The target is a thioesterase domain-containing protein from an unclassified Halomonas.

Target sequence: MAVNLNINYRLAAVAGDDLEVQTRLAELGSRSARMHQEIRRVRDDKLVVDADLTFVLLDVKANRPLAIDGELRTLLEPLVLEG

Starting binder sequence: MNDFELFRYRLRSNGIKSKSEAEKIFKEYKREVFKELPKMFPNNPDLLAALLKPMEVSFREMLFGAGQ

Computed backbone of the complex, before any changes:
């Protein structure tokens, strides 16, 4: 479930260019996480737009927050890019 | 630069001039995520479900904001 979304538009116009969306896990809290997405222009790798989405992991069947601990945290922590 | 990526997707910028074209791109993105993301987390359906929606929400907002 999305809690907060912050988007930064860095370049005003990108017409006719190929773009690449890059997705990473940026931060891992106890009950929430932050996903970082970037859209980059392929020809020169310049940042066009980026987004930071803070979200709560949900247990789909129980419809309640899933704590990020134990095995789940072990799976996710290596994927987090610090910095 | 340390470029670790959970998912990578390519699109063309000049296809987002209309709402219907943005919706078409978004549908293709969803298909690609649904096809590729499970390969990274085999046998982890709860993890997959937890990541799918955030990826869709974030991309949709970027896509519709960037095109309009």
């Amino acid at each position: 479930m999305a809690v907060n979304l912050n988007i930064n538009y860095r370049l005003a116009a990108v017409a006719g260019d190929d773009l690449e969306v890059q997705t990473r896990l940026a931060e891992l809290g106890s009950r929430s996480a932050r996903m970082h997405q970037e859209i980059r222009r392929v020809r020169d790798d310049k940042l066009v737009v980026d987004a930071d989405l803070t979200f709560v992991l949900l247990d789909v069947k129980a419809n309640r927050p899933l704590a990020i601990d134990g095995e789940l945290r072990t799976l996710l922590e290596p994927l987090v890019l610090e910095g | 630069m340390n470029d670790f990526e959970l998912f990578r997707y390519r699109l063309r910028s000049n296809g987002i001039k209309s709402k219907s074209e943005a919706e078409k791109i978004f549908k293709e993105y969803k298909r690609e995520v649904f096809k590729e993301l499970p390969k990274m987390f085999p046998n982890n359906p709860d993890l997959l479900a937890a990541l799918l929606k955030p990826m869709e929400v974030s991309f949709r907002e970027m896509l519709f904001g960037a095109g309009q």

All structures and outcomes described here were computed, not measured.

Trial 1 made the binder substitution D3->P, and the predicted effect was negative. Neither residue made steady contact with the target from this loop position. Elsewhere, binder Y29 gained a hydrogen bond to target T23 and binder P54 lost its packing against target M35, but the contacts did not clearly explain the result.

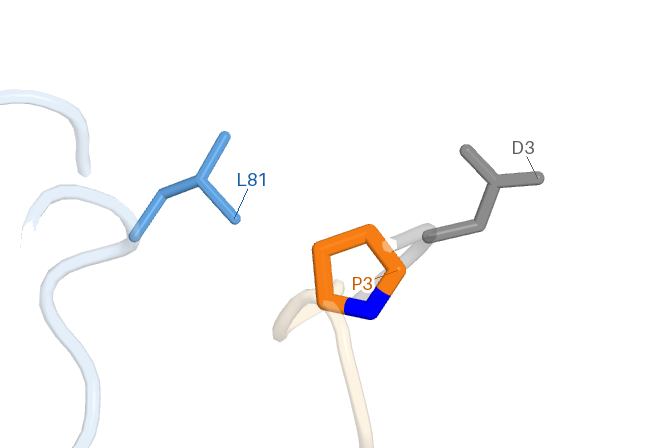
D3->P is shown near target L81, with the old side chain gray, the new one orange and target residues blue. Dashes in these pictures mark polar contacts in a single prediction; the text follows the consensus of the predictions, so the two can differ.

Trial 2 applied Y9->F + D46->S + A50->S to the starting design. The modelled interface improved, and this became the running best. Binder F9 kept the tyrosine's backbone hydrogen bond and packing with target V21. In the binder's second helix, S46 met target V60 and hydrogen-bonded to its backbone, where the aspartate had made no steady contact. Binder S50 stayed against target L57 and added a bond to the backbone of target L58. Small hydroxyl side chains plausibly suited this target loop, although the trial isolated none of the substitutions.

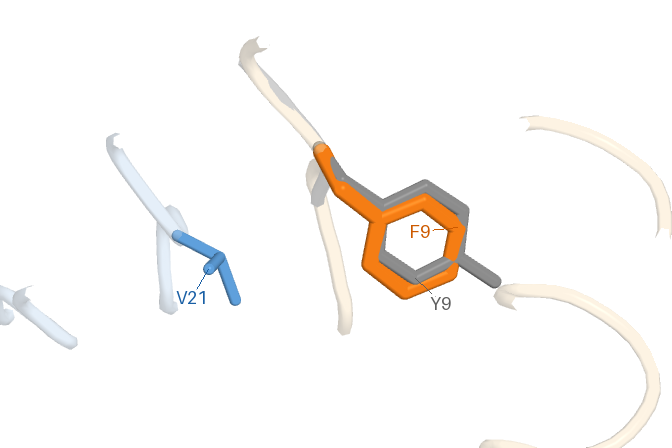
Y9->F is shown beside target V21.

Trial 3, E5->D + M55->A, was predicted to be damaging. Binder D5 stayed against target Q22 and added a hydrogen bond to it, while A55, in the second helix, still touched target M35 and gained a backbone bond to target Q37. Alanine may have filled the space less well than methionine, but either substitution could have been responsible.

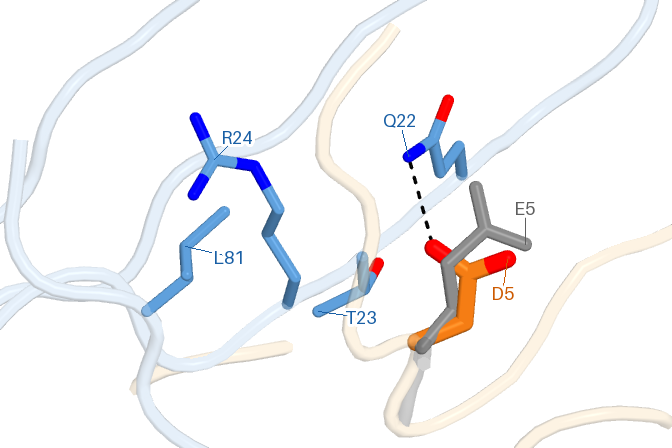
E5->D is shown with target Q22, T23, R24 and L81.

In trial 4, F9->M + R10->I + R12->N, predicted affinity decreased sharply. The binder could no longer be placed reliably, so its new contacts were unknown. In the running best, binder F9 had rested on target V21, and binder R10 and R12 had formed salt bridges with target E20 and D18. Removing positive charges opposite this acidic stretch, along with an aromatic ring, may have undermined the strand pairing.

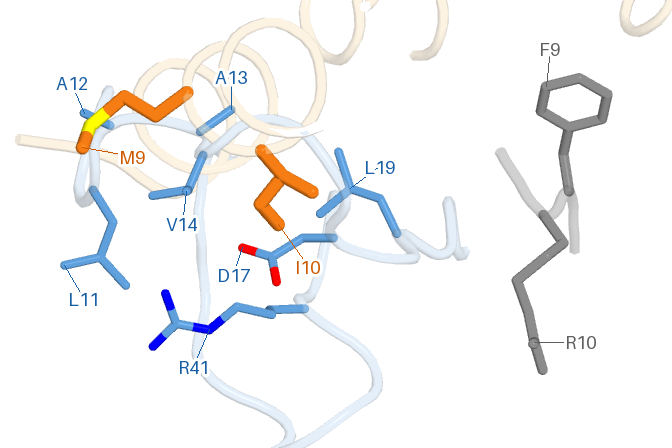
R10->I and F9->M are overlaid on the earlier design's pose, with target residues including D17, L19 and R41.

Trial 5 tested F7->L + F41->V + N44->D, and the modelled interface deteriorated. Binder L7 preserved the backbone bond to target T23. In the binder's loop, F41 had covered target L75 and L79, whereas valine only grazed L75, and D44 found no steady partner. Poorer coverage of these helical leucines was one possible cause.

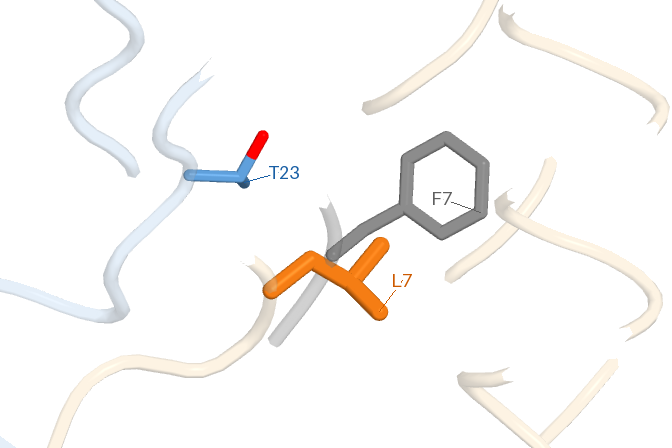
F7->L is shown beside target T23.

Trial 6, K17->F + N44->W, had a negative predicted effect. Binder F17, like the lysine, scarcely reached target A13. Binder W44 lay against target E71, L72 and L75, where asparagine had only brushed the leucines, but binder S13 and N14 lost hydrogen bonds to the target's backbone. Added packing in one place did not ensure a better design overall.

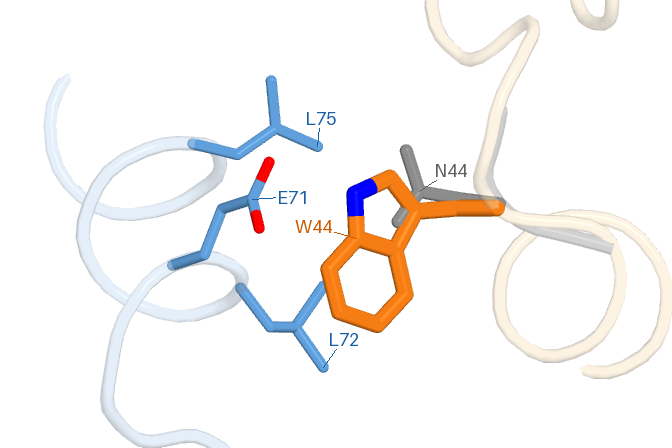
N44->W is shown with target E71, L72 and L75.

Trial 7 combined R8->K + Y29->T + E61->R and was predicted to be severely damaging. No dependable binding arrangement emerged. Previously, binder R8 had formed a salt bridge with target E20, binder Y29 had hydrogen-bonded to target Q37, and binder E61 had rested against target L5 and I7. Threonine's shorter reach or the charge reversal might have mattered, but the effects could not be separated.

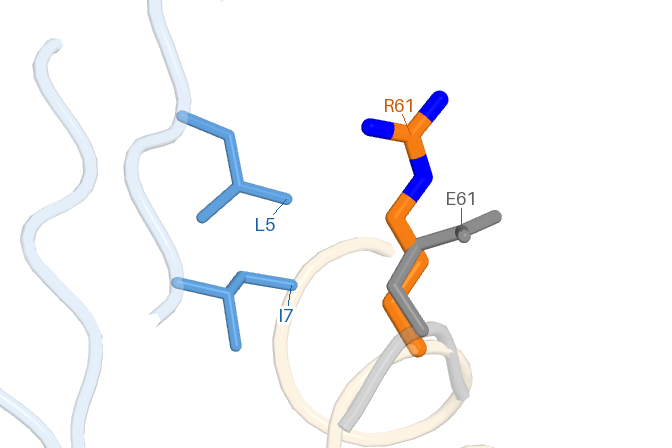
E61->R is shown with target L5 and I7.

Trial 8 made S13->M alone, and predicted affinity decreased. The binder's loop serine had hydrogen-bonded to the backbone of target V14, G16 and D17. Methionine, which has no hydroxyl, instead packed against target A13, D17 and L19, with backbone bonds to target G16 and D17. Its bulk may have fitted this loop less comfortably in this design.

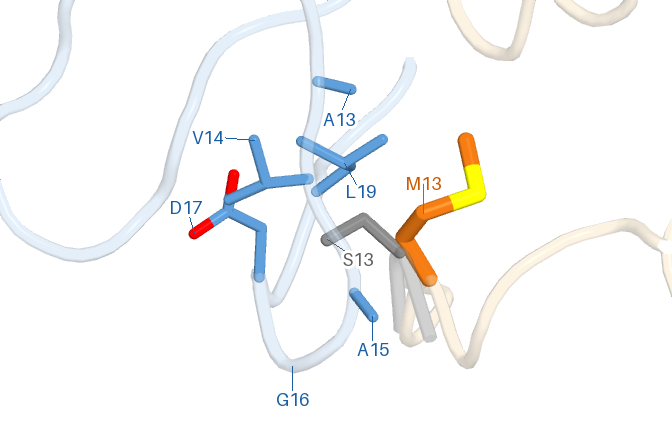
S13->M is shown with target A13 through D17 and L19.

With E5->D + N44->I in trial 9, the modelled interface deteriorated markedly. Binder D5 exchanged packing against target Q22 for a salt bridge with target R24, and binder I44 settled against target L72 and L75. Binder N14 and S46 lost their bonds to the backbone of target G16 and V60, respectively. These mixed changes did not readily account for so large a decline.

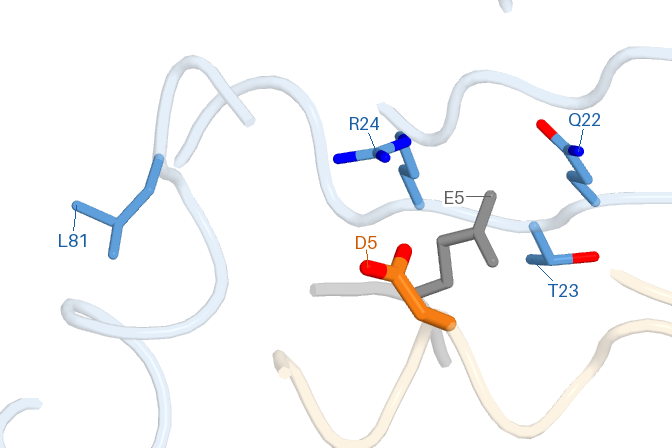
E5->D is shown near target Q22, T23, R24 and L81.

Trial 10, S13->A, was predicted to be tolerated, leaving the running best unchanged. Alanine gave up the serine's side-chain hydrogen bonds but kept the backbone bond to target D17 and the packing against target D17 and L19. The hydroxyl therefore seemed dispensable, and its loss was an unlikely explanation for trial 8.

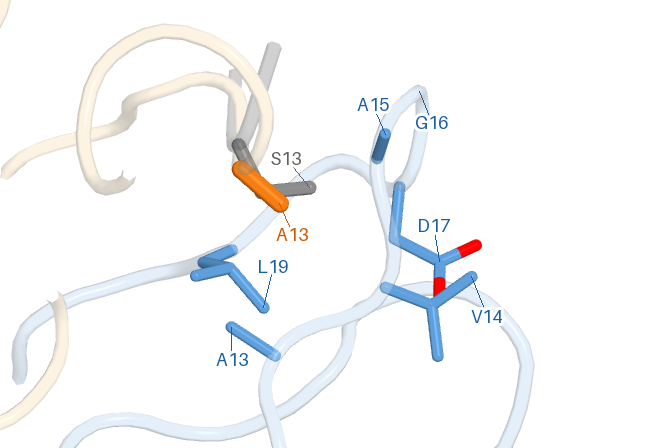
S13->A is shown with target A13 through D17 and L19.

Trial 11 introduced L11->F, and predicted affinity increased. This binder strand position kept its backbone bond and packing with target L19, while the larger ring also reached target I39. Nearby, binder Y29 gained packing against target V21. Phenylalanine probably filled the hydrophobic space beside the paired strands more completely, and it was carried into the running best.

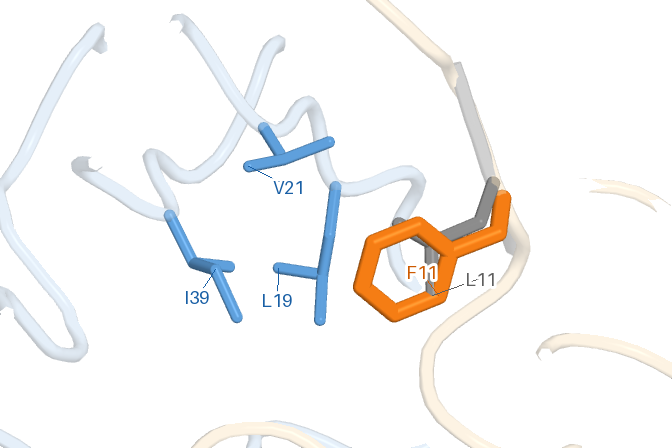
L11->F is shown with target L19, V21 and I39.

Trial 12 paired S13->M + Y29->F, and the predicted effect was negative. In the binder's first helix, F29 still touched target V21 but lacked the hydroxyl that had bonded to target Q37. Binder M13 stayed against target L19 and replaced the serine's hydrogen bonds with a backbone bond to target G16. Because S13->M alone had been unfavorable, the decline could not be assigned to the tyrosine's loss.

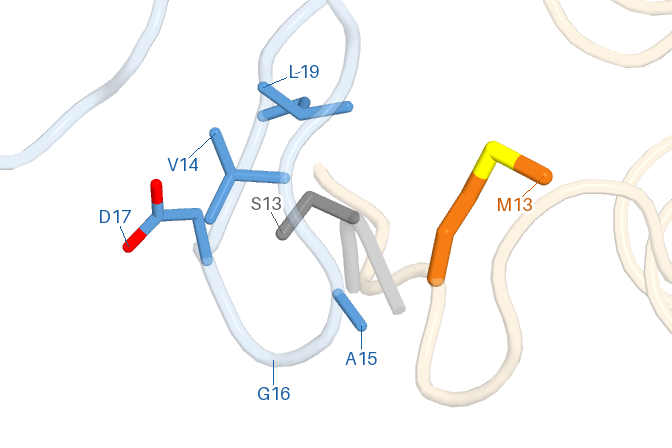
S13->M is shown with target V14 through D17 and L19.

Trial 13 paired S13->M + A66->L and was predicted to be advantageous, so both substitutions entered the running best. Binder M13 had only a backbone bond to target G16. At the end of the binder's second helix, A66 had hardly reached target Y9 and V49, whereas leucine packed against target Y9 and A13. Binder I16 also gained contact with target A15. The longer nonpolar side chain at position 66 may have offset or complemented the methionine, though it was never tested alone.

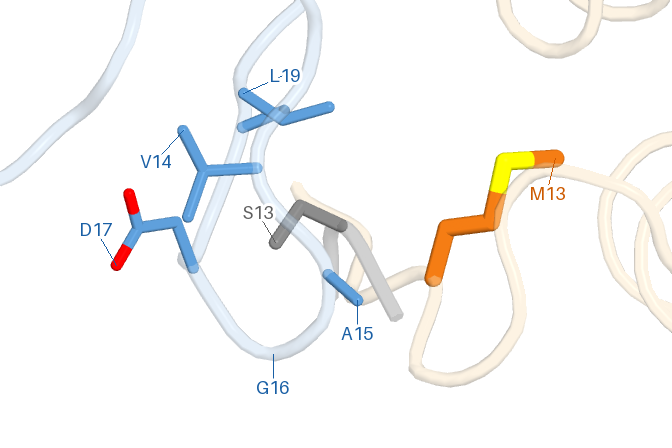
S13->M is shown beside target V14, A15, G16, D17 and L19.

Trial 14 made the reversal F9->Y, and predicted affinity was essentially unchanged, so F9 stayed. Both rings packed against target V21 with the same backbone bond. This suggested that the gain in trial 2 had come from one or both serines.

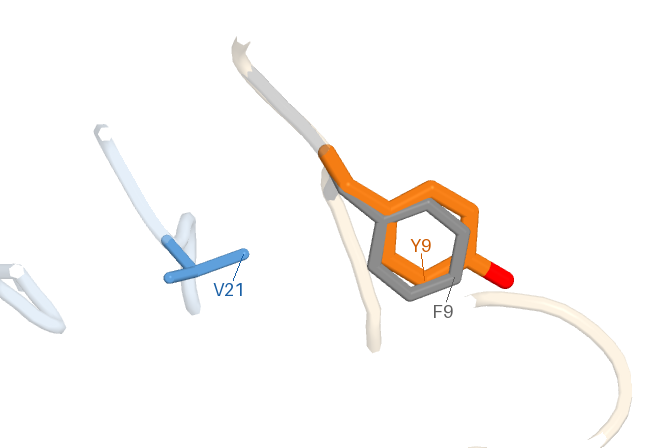
F9->Y is shown beside target V21.

In trial 15, F7->L + S58->A + F59->V, the modelled interface deteriorated greatly. The binder shifted on the target, although its L7 kept the backbone bond to target T23. Binder A58 lost the serine's hydrogen bond to target Q37 and its packing against target L53. Binder F59 had contacted target V21, Q37 and I39, while valine made no steady contact. Shrinking these neighboring helix residues may have removed an anchor, but no substitution was isolated.

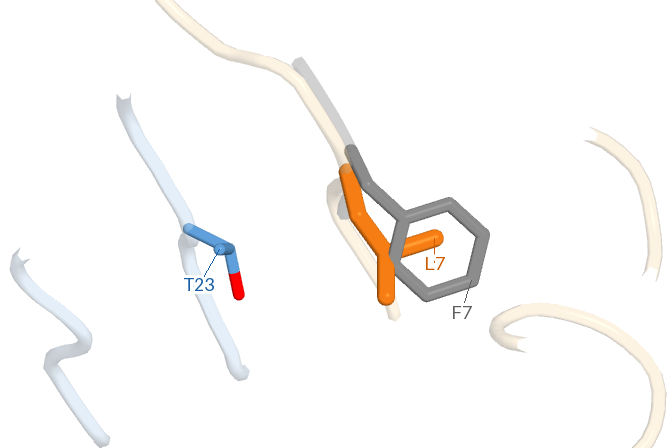
F7->L is shown with target T23.

Trial 16, F4->K + M55->A, had a strongly negative predicted effect. Binder F4 had rested on target L79, whereas lysine only skimmed target R24. Binder A55 kept contact with target M35 but no longer reached target T23. Hydrophobic packing thus diminished at both sites, and either loss might have contributed.

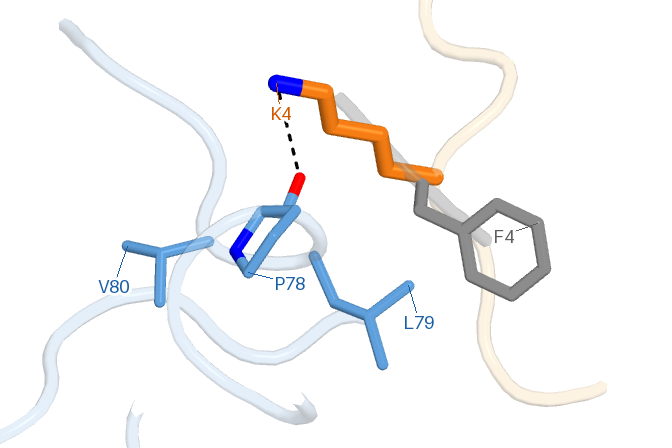
F4->K is shown with target P78, L79 and V80.

Trial 17 tested F4->K alone, which was predicted to be tolerated but was not retained. Lysine lay against target P78, L79 and L81, presumably using the nonpolar part of its side chain. This pointed to M55->A, alone or in combination, as the liability in trial 16, consistent with trial 3.

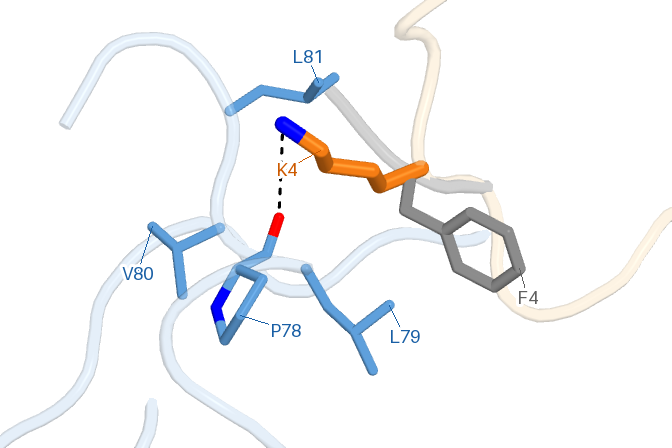
F4->K is shown with target P78 through L81.

Trial 18 made N2->D, with a neutral predicted effect and no change to the running best. The asparagine had only brushed target L81, and aspartate made no steady contact, so this end of the binder appeared to contribute little.

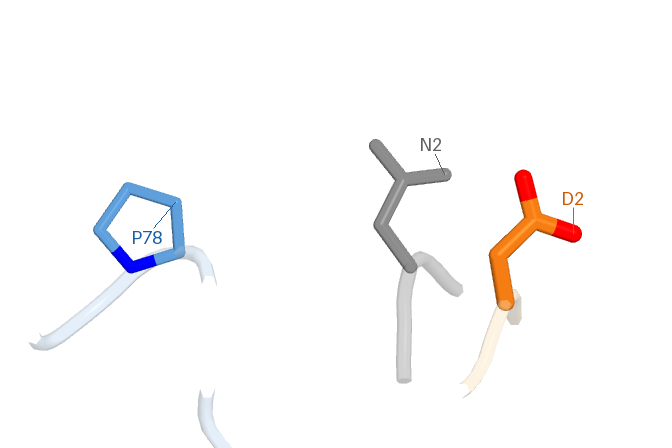
N2->D is shown near target P78.

Trial 19 combined F4->K + R12->K + I16->L. Predicted affinity stayed about level, and none was kept. Binder K4 still touched target L79, and binder K12 preserved the arginine's salt bridge with target D18 and its contacts with target G16. Binder L16 retained target A13 and A15 but lost V14. Conserving the charge at position 12 and nonpolar character at position 16 apparently sufficed.

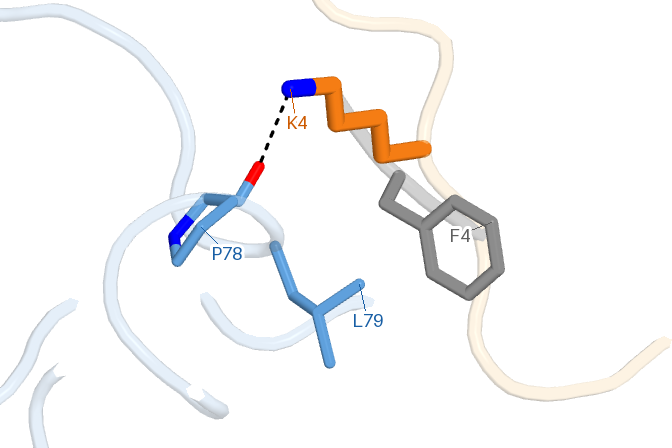
F4->K is shown beside target P78 and L79.

The overall best design came from trial 13 and carried Y9->F + L11->F + S13->M + D46->S + A50->S + A66->L. Its interface was modelled with confidence and was predicted to be far better than that of the starting design.

Final binder sequence: MNDFELFRFRFRMNGIKSKSEAEKIFKEYKREVFKELPKMFPNNPSLLASLLKPMEVSFREMLFGLGQ

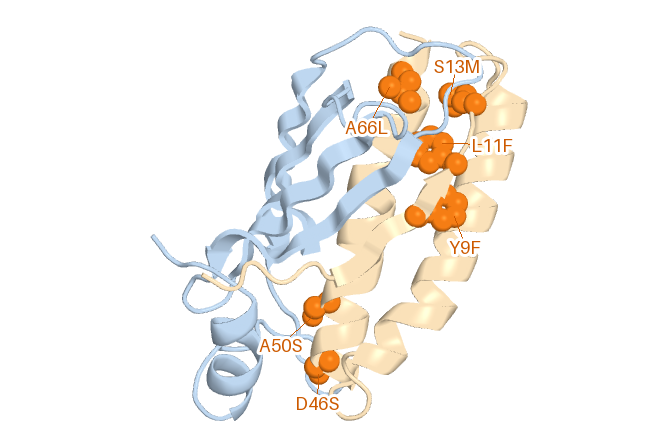
The final complex is shown with the target pale blue, the binder pale orange and side chains that differ from the start as orange spheres.

The predictions favor a binder whose strand, from L6 to F11, pairs with the target's backbone from L19 to T23. They favor phenylalanine or tyrosine at binder position 9, phenylalanine at 11, and positive side chains at 8, 10 and 12 facing target E20 and D18. Along the binder's second helix, the preferred pattern has serines at 46 and 50 beside the target's L57 to V60 loop, and substantial hydrophobic side chains at 55, 59, 62 and 66, although position 62 was never varied. Binder Y29 and S58 supply hydroxyls to target Q37, and binder F41 covers target L75 and L79. Binder positions 2 and 4 appear more permissive.

The predictions argue against shrinking binder M55, F41 or the S58 and F59 pair, removing the positive charges facing the target's acidic stretch, placing bulky hydrophobic residues at binder position 44, or introducing M13 without L66. Most of these cautions rest on combined substitutions, so they apply more firmly to the combinations tested than to any single residue.